The target is acyl carrier protein from Methylobacter: MTPQAEHHLTRDHIFTVMQAQLKKLADSYETIPEEIHWSDSIMTDLGFDSITVVELCCAVEEALQIKELPLNQWLNEQSEKDGERYTIASFVDLVLSANAPH

The starting antibody Fv, numbered sequentially along each chain: VH: QVQLVQSGAEVKKPGSSVKVSCKASGGTFSLNEFSWVRQAPGQGLEWMGWISILFRATNYAQKFQGRVIITADESSNTAYMELNSLKSEDTAVYYCAKHAGSELKLTPGKKVGGLDIWGQGTMVTVSS VL: DIVLTQTPLSLPVSLGDQASISCRSSQSLVNRRGTNSLHWYLQKPGQSPKLLIYKVSNRASGVPDRFSGSGSGTDFTLKISRVEAEDLGVYFCSQDLKYMPVTFGAGTKLELK

Predicted complex (target, then binder):
């Protein structure tokens, strides 16, 4: 009846989960900006180092019960962009695409 | 822990280039971020630039913009700094240094900062 | 670039003295996450620099508790409660606000009188 609905994530739901995981990471690190925007760069606006990005990825995988986010593909794609890169929006879209049926 | 071993001393002519290597052992290379810092004889420390392996991102000091290229080779766990159009003023010891990273959540503790591991330095002499 | 001004540039001491080194920044070192990104390094003669104090007041691994750091915003101080022979060398303050050029102070040489 609703197996399809159980795997249907939305951008807003993923964003809400990301905000929750970012707050949990702040308990172990320095404070996170109070307002987080879709256009914020995880690298330059949030100032995440490499280990923190990996921790965020793992936390999101666990919270959404998904496996093996293609982090390396995202990193490669984002590194080739001119202008804004490693944005919250791009990470949300990575998570959304990884939830697609195989 | 992470150890950084740099390539040996070099003597170069003005106008040439030098490429210094920094081999990392221990840890996970792709999670490291490195800076290159130089020190002319009897002088202080001068930051040249930075690389994030994971982000494939570099940032260079304005003084060196256009002359410095910082790269990394994940297959050999080695970072590189290339300085072009050498001048006598470029005579210095060149250090690679690792930026402190946070530990994974499995190890509680305050996030370390700064350049926590330094290579032994590479003397580059530029003379005619 | 953020300029760090260290005073004094030379600090002659006798063993057992207290030493105090100042670092002043041309702009605030508080990052977006509320932390002062100010660090101290010691370079002993003939050696690479070594991290001594990170984020103003935290001692790096293996650093004795006679070293303490303090300050916030633009004014920072490194203190050594009782100088030992192994403490001699050049002390550098440094800032590394994320994704800005890293800068160093000119150094303070701690030396025997």
């Amino acid at each position: 009846m609703t197996p399809q609905a159980e795997h249907h994530l939305t951008r807003d739901h993923i964003f809400t989960v990301m905000q929750a995981q970012l707050k949990k990471l702040a308990d172990s690190y320095e404070t996170i900006p109070e307002e987080i925007h879709w256009s914020d760069s995880i690298m330059t606006d949030l100032g995440f180092d490499s280990i923190t990005v990996v921790e965020l990825c793992c936390a999101v995988e666990e919270a959404l019960q998904i496996k093996e986010l293609p982090l390396n593909q995202w990193l490669n794609e984002q590194s080739e962009k001119d202008g804004e890169r490693y944005t919250i929006a791009s990470f949300v879209d990575l998570v959304l695409s990884a939830n697609a049926p195989h | 822990q992470v150890q950084l071993v740099q390539s040996g001393a070099e003597v170069k002519k003005p106008g040439s280039s030098v490429k210094v290597s920094c081999k990392a052992s221990g840890g996970t290379f792709s999670l490291n971020e490195f800076s290159w810092v130089r020190q002319a004889p009897g002088q202080g420390l001068e930051w040249m630039g930075w690389i994030s392996i994971l982000f494939r991102a570099t940032n260079y000091a304005q003084k060196f913009q256009g002359r410095v290229i910082i790269t990394a080779d994940e297959s050999s766990n080695t970072a590189y700094m290339e300085l072009n159009s050498l001048k006598s003023e470029d005579t210095a010891v060149y250090y690679c240094a690792k930026h402190a990273g946070s530990e994974l959540k499995l190890t509680p503790g305050k996030k370390v900062g700064g350049l926590d591991i330094w290579g032994q330095g590479t003397m580059v002499t530029v003379s005619s | 670039d953020i300029v760090l001004t260290q005073t004094p540039l030379s600090l002659p001491v006798s063993l057992g003295d207290q030493a105090s080194i100042s670092c002043r920044s041309s702009q605030s070192l508080v990052n977006r996450r509320g932390t002062n990104s100010l660090h101290w390094y010691l370079q002993k003669p003939g050696q690479s620099p070594k991290l001594l104090i990170y984020k103003v007041s935290n001692r790096a691994s293996g650093v004795p508790d006679r070293f303490s750091g303090s300050g916030s915003g633009t004014d920072f101080t490194l203190k050594i409660s009782r100088v030992e022979a192994e403490d001699l060398g050049v002390y550098f303050c440094s800032q590394d606000l994320k994704y800005m050029p890293v800068t160093f102070g000119a150094g303070t040489k701690l030396e025997l009188k």

Every structure and binding outcome here is computed rather than measured.

## Candidate 1

Problem: Is VH S102L predicted to make this binder stickier to the target?

Solution: No, far less sticky. In CDR-H3, VH Ser102 rests against target Tyr29 and hydrogen-bonds to target Thr52 and, through its backbone, Asp49. Leucine is larger and lacks a hydroxyl, which probably suits this polar spot poorly, though the variant cannot be placed reliably. The starting design remains the current lead.

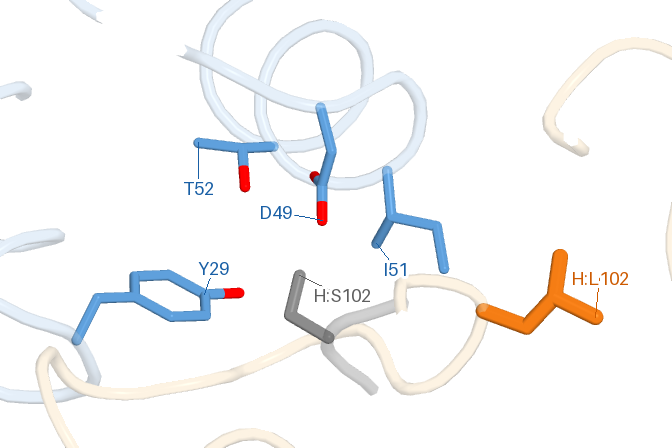
VH S102L overlaid on the earlier pose, old side chain gray and new orange, with target Tyr29, Asp49 and Thr52 in blue. In every panel, a dashed line is a polar contact in that particular model; the text follows the consensus of the predictions, so the two can differ.

## Candidate 2

Problem: With VH S52Q and VH S102F, is the predicted binding stronger or weaker than the current lead's?

Solution: Much weaker. VH Ser52 only grazes target Ser50, while phenylalanine again removes the VH Ser102 hydroxyl. That loss is a plausible cause, but no dependable pose emerges, and the glutamine may contribute.

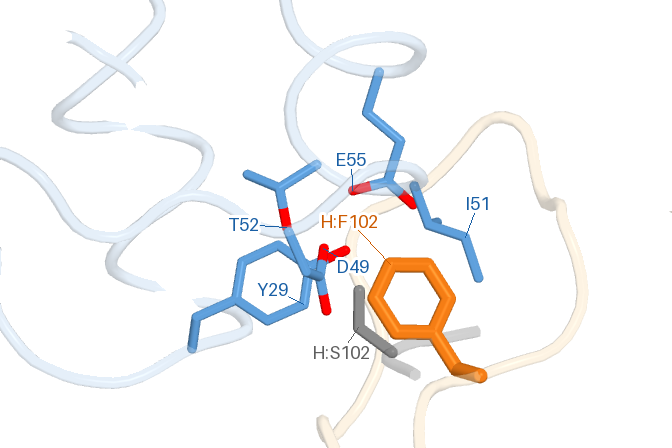
VH S102F overlaid on the earlier pose, with target Tyr29, Asp49 and Thr52.

## Candidate 3

Problem: Does VH E103N strengthen or weaken the modelled complex?

Solution: It does neither. The backbone hydrogen bond from VH Glu103 to target Tyr29 disappears, asparagine finds no lasting partner, and VH Lys105 leaves target Leu25. These contacts seem dispensable. The current lead stays.

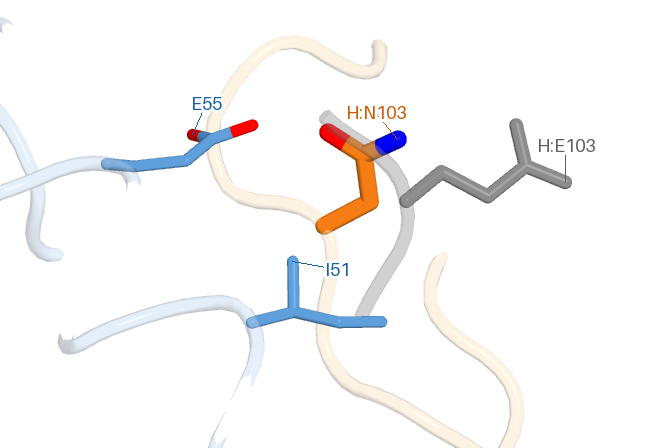
VH E103N with target Ile51 and Glu55.

## Candidate 4

Problem: How are VH L31Y and VL R32Y predicted to affect complex formation?

Solution: It is strongly disfavoured. VH Leu31 lies against target Ser50 and Ile51, while VL Arg32 touches target Pro33 and hydrogen-bonds to the target Asp45 backbone. The rigid rings may not fit, but the variant's placement is uncertain and neither can be blamed alone.

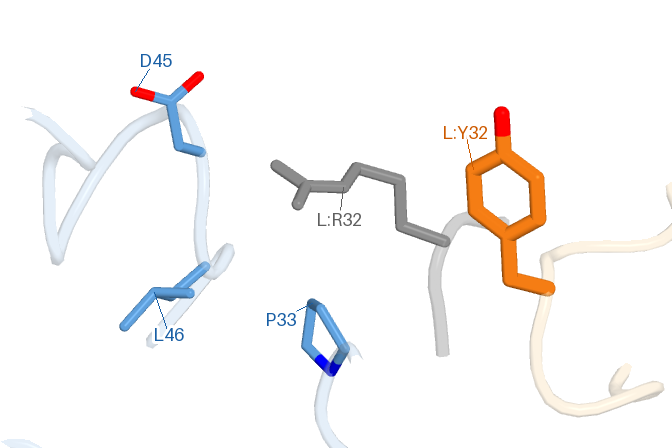
VL R32Y overlaid on the earlier pose, with target Pro33, Asp45 and Leu46.

## Candidate 5

Problem: Is the VH G101H variant expected to bind less well than the current lead?

Solution: No, it is expected to bind better. VH Gly101 hardly reaches target Asp49 and Ile51, whereas histidine settles against that isoleucine, probably filling space glycine leaves empty. VH Leu106 also replaces VH Lys105 against target Leu25. This becomes the current lead.

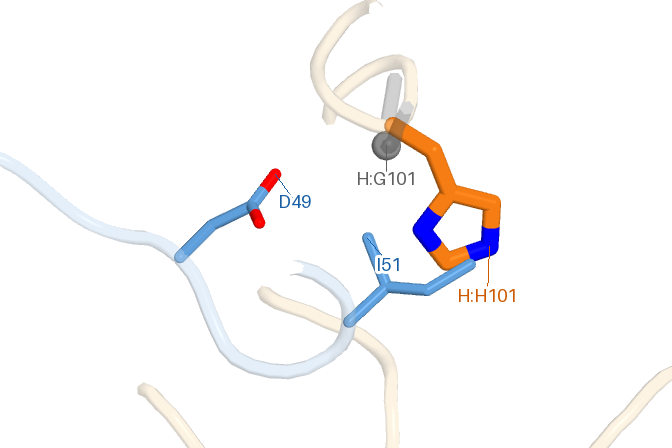
VH G101H with target Asp49 and Ile51.

## Candidate 6

Problem: Do VH L31A and VH L104E make the modelled binder stickier?

Solution: No, less sticky. VH Leu104 nestles among target Tyr29, Ile51, Thr52 and Glu55. Glutamate keeps none of these contacts, perhaps repelled by target Glu55. VH Ala31 touches target Ile51 instead of Ser50, and the binder shifts, pulling VH Leu54 off target Val53 and Leu75.

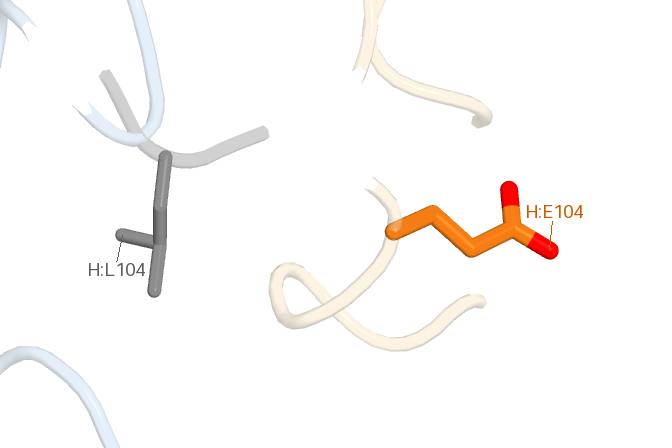
VH L104E, with the old binder overlaid on the new pose and no target residue near enough to draw.

## Candidate 7

Problem: Do VL R33M and VL Y99F give a stronger or weaker predicted binder?

Solution: Much weaker. VL Arg33 and VL Tyr99 hydrogen-bond to the target backbone at Ala26 and Gly47, respectively, and the arginine also leans on target Glu30. Methionine instead touches target Asp27, and phenylalanine holds no stable contact. Removing these polar groups probably loosens the light chain's grip.

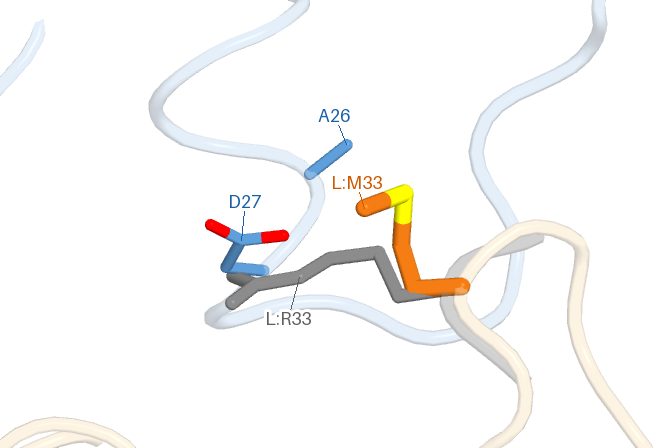
VL R33M with target Ala26 and Asp27, the old binder overlaid on the new pose.

## Candidate 8

Problem: Do VH L54I and VH E103M strengthen or weaken the computed complex?

Solution: They weaken it. Where VH Glu103 makes little contact, methionine reaches target Ala26, Tyr29, Gly47 and Phe48. However, VH Ile54 loses leucine's hold on target Ser50, Val53 and Leu75, and in the shifted pose VH Phe55 leaves target Met43 and loses its bond to target Tyr86. The new contacts apparently cannot offset displacing CDR-H2.

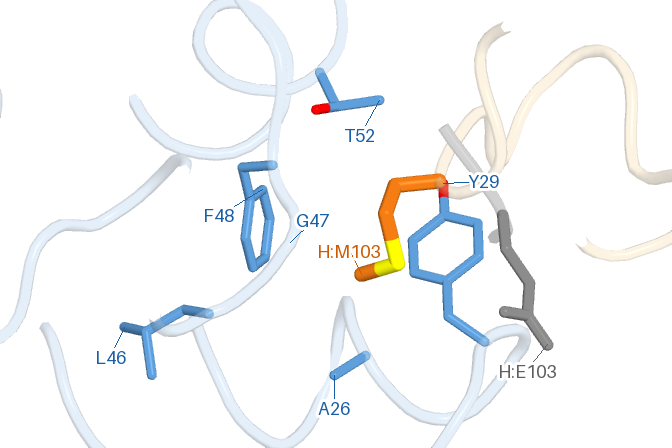
VH E103M with target Ala26, Tyr29, Gly47 and Phe48, the old binder overlaid on the new pose.

## Candidate 9

Problem: What do VH F55W and VL V56I do to complex formation?

Solution: It is predicted to be favoured. VH Phe55 occupies a largely hydrophobic patch including target Met43, Phe48, Val53 and Tyr86. The larger tryptophan keeps these, adds target Ile42, Trp74 and Leu75, and hydrogen-bonds to the target Phe48 backbone. VL position 56 has no lasting contact either way, so tryptophan is the likelier cause, though it is not tested alone. Both substitutions enter the current lead.

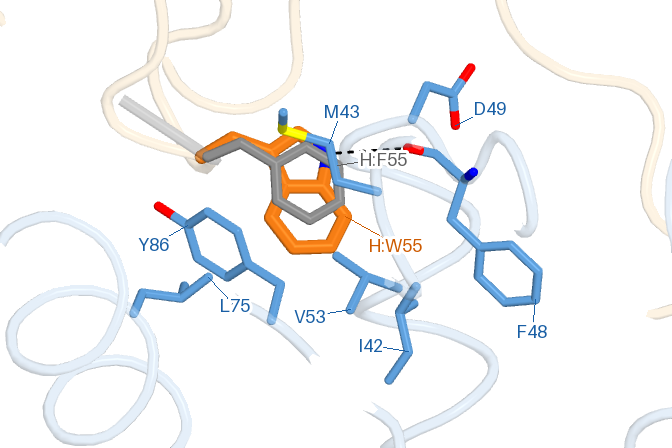
VH F55W with target Ile42, Met43, Phe48, Val53, Leu75 and Tyr86.

## Candidate 10

Problem: With VH L54T and VH R56K, is the variant predicted to bind less well?

Solution: Yes, less well. VH Thr54 retains target Ser50 and Leu75 and adds a hydrogen bond to that serine. VH Lys56 keeps the bond to target Asn76 but trades target Leu75 for Asn72. Further away, VH Ser102 loses a bond to target Asp49, and VH Leu104 leaves target Leu25 and Thr52, which may outweigh the gain.

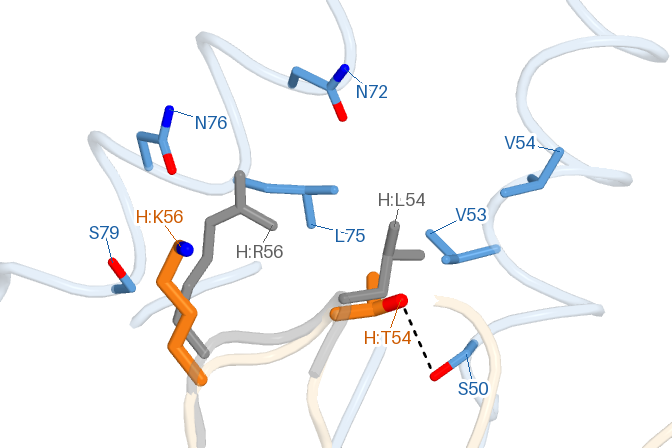
VH L54T and VH R56K with target Ser50, Asn72, Leu75 and Asn76.

## Candidate 11

Problem: Are VH W55Q and VH E103L expected to make the binder stickier?

Solution: No, far less sticky. VH Glu103 only skims target Ser28 and Tyr29, whereas VH Trp55 spans the hydrophobic patch. A smaller, polar glutamine probably cannot replace that ring, although there is no trustworthy pose to check.

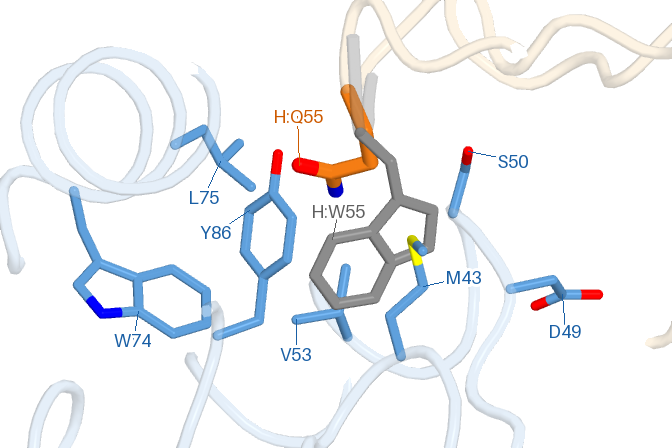
VH W55Q overlaid on the earlier pose, with target Met43, Val53, Trp74 and Tyr86.

## Candidate 12

Problem: Is the variant with VH L31I and VH T107A a stronger or weaker predicted binder?

Solution: Weaker. VH Ile31 touches target Ile51 as leucine does, but VH Ala107 lacks threonine's hydrogen bond to target Glu55. VH Leu104 also trades target Leu25 and Thr52 for Ile51. A looser CDR-H3 is one plausible explanation.

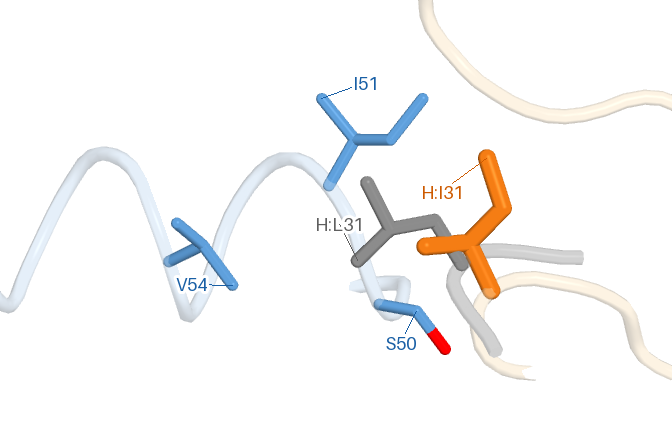
VH L31I with target Ser50, Ile51 and Val54.

## Candidate 13

Problem: Do VH L54F and VL Y99H strengthen or weaken the modelled complex?

Solution: They strengthen it. VH Phe54 keeps target Ser50 and Leu75 and extends to target Val53 and Leu71, nonpolar partners suited to a ring. VL His99 stays against target Met43 and Gly47, while its hydrogen bond to the target backbone moves from Phe48 to Met43. VH Glu33 loses its bonds to target Ser50 but escapes the like charge of target Asp49. Either substitution may help, and both join the current lead.

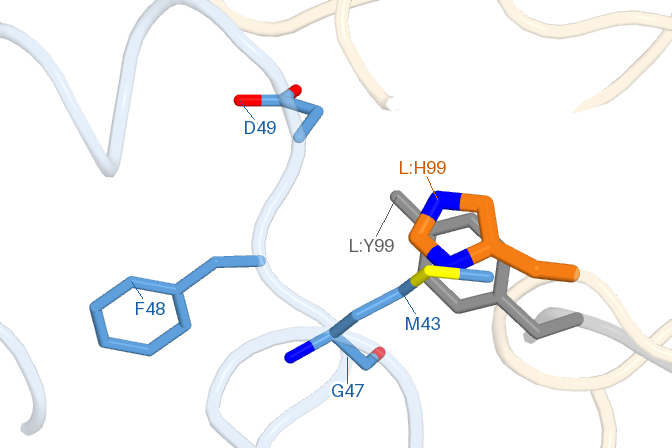
VL Y99H with target Met43, Gly47 and Phe48.

## Candidate 14

Problem: How do VL K98E and VL H99Y affect complex formation?

Solution: It is predicted to be essentially unaffected. VL Lys98 bonds to the target Thr31 backbone and lies against target Leu46 and Gly47, while glutamate merely brushes that glycine. VL Tyr99 preserves the bond to target Met43, but VH Trp55 loses target Phe48. The contacts do not explain why these losses are tolerated. Neither substitution is kept.

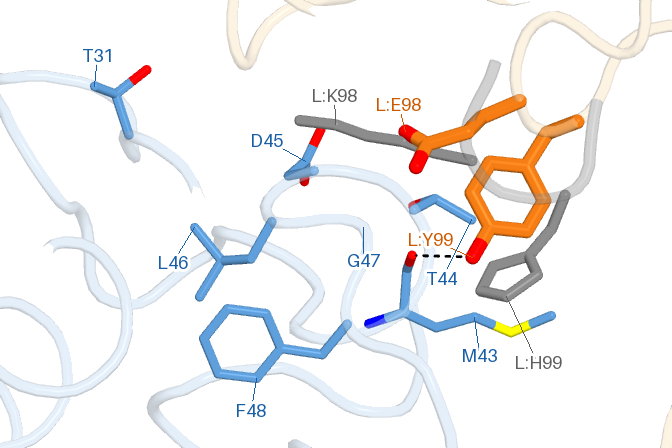
VL K98E and VL H99Y with target Thr31, Met43, Leu46 and Gly47.

## Candidate 15

Problem: With VH E103K and VH G109R, is the variant expected to bind less well?

Solution: No, about as well. VH position 103 remains peripheral. Unlike glycine, VH Arg109 rests fully against target Ser28, hydrogen-bonds to target Thr52 and forms a salt bridge with target Glu55. The cost of immobilising and desolvating arginine may cancel these gains. The current lead stays.

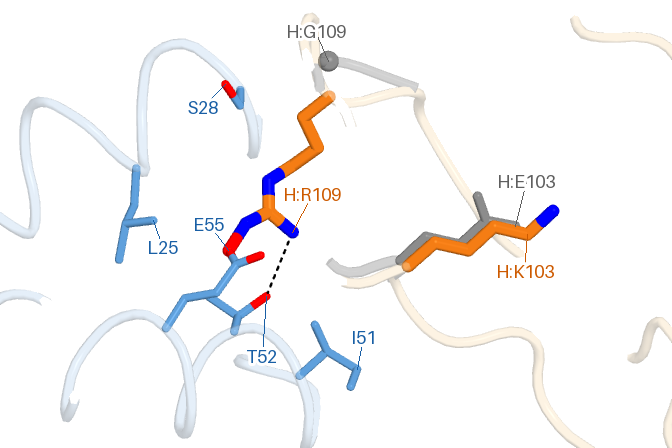
VH E103K and VH G109R with target Ser28, Thr52 and Glu55.

## Candidate 16

Problem: Is VH S102L predicted to make the current lead stickier?

Solution: No, less sticky. Leucine keeps the contact with target Tyr29 and the backbone bond to target Asp49, but loses serine's side-chain bonds to target Asp49 and Thr52 and its contact with target Ile51. This lone substitution supports the inference that a small hydroxyl-bearing residue matters here.

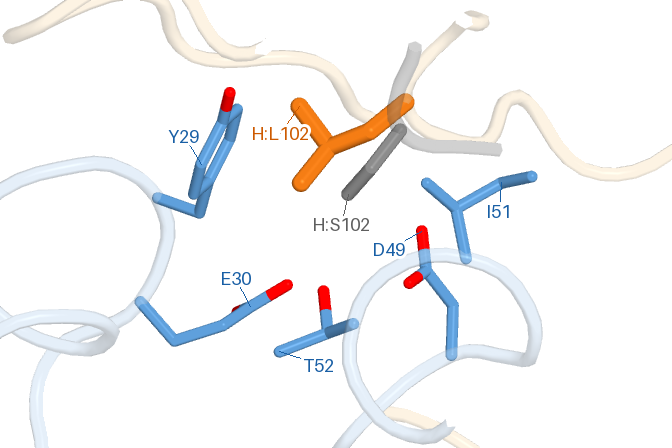
VH S102L with target Tyr29, Asp49, Ile51 and Thr52.

## Candidate 17

Problem: Do VH G113R and VL H99Y give a stronger or weaker predicted binder?

Solution: Weaker. VH Arg113 replaces an unengaged glycine yet scarcely reaches target Thr31. VL Tyr99 loses histidine's contacts with target Met43 and Gly47, and VL Lys98 also leaves that glycine. Since the same tyrosine is tolerated in candidate 14, the arginine or the combination may be responsible.

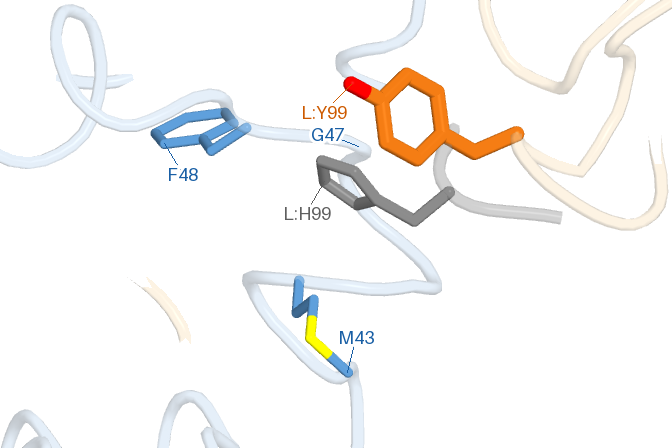
VL H99Y with target Met43, Gly47 and Phe48.

## What the predictions favour

Candidate 13 is the best design, carrying VH L54F, F55W and G101H with VL V56I and Y99H: VH: QVQLVQSGAEVKKPGSSVKVSCKASGGTFSLNEFSWVRQAPGQGLEWMGWISIFWRATNYAQKFQGRVIITADESSNTAYMELNSLKSEDTAVYYCAKHAHSELKLTPGKKVGGLDIWGQGTMVTVSS VL: DIVLTQTPLSLPVSLGDQASISCRSSQSLVNRRGTNSLHWYLQKPGQSPKLLIYKISNRASGVPDRFSGSGSGTDFTLKISRVEAEDLGVYFCSQDLKHMPVTFGAGTKLELK

It is predicted to bind far better than the starting design, with moderate confidence in the modelled interface.

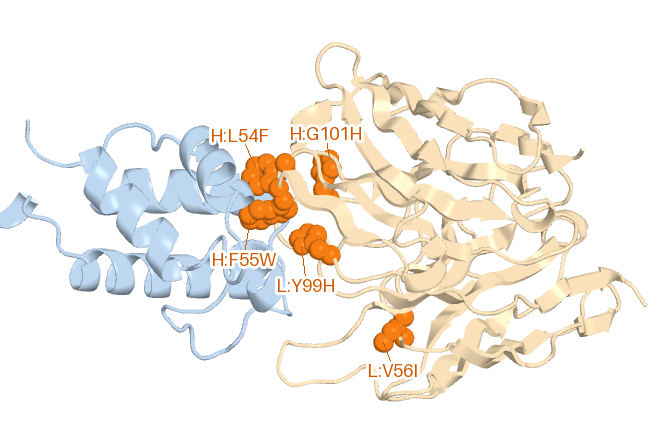
The whole final complex, target pale blue and binder pale orange, with side chains that differ from the start as orange spheres.

The predictions favour large aromatics in CDR-H2, with VH Phe54 and VH Trp55 covering the hydrophobic surface around target Met43, Phe48, Val53 and Leu75. Beside them, VH Arg56 hydrogen-bonds to target Asn72 and Asn76. In CDR-H3 they favour small, polar VH Ser102 for target Asp49 and Thr52, histidine over glycine at VH 101, and nonpolar VH Leu104 against target Ile51. VH Leu31 meets target Ser50, and VL 99 appears to suit a ring that can hydrogen-bond to the target backbone.

They argue most directly against bulky nonpolar residues at VH 102. Paired substitutions also caution against glutamine at VH 55, beta-branched residues at VH 54, an acid at VH 104, replacing VH Leu31, and removing polar groups at VL 33 and 99. Extra contacts from VH 103 or 109 bring no predicted gain in the combinations tried.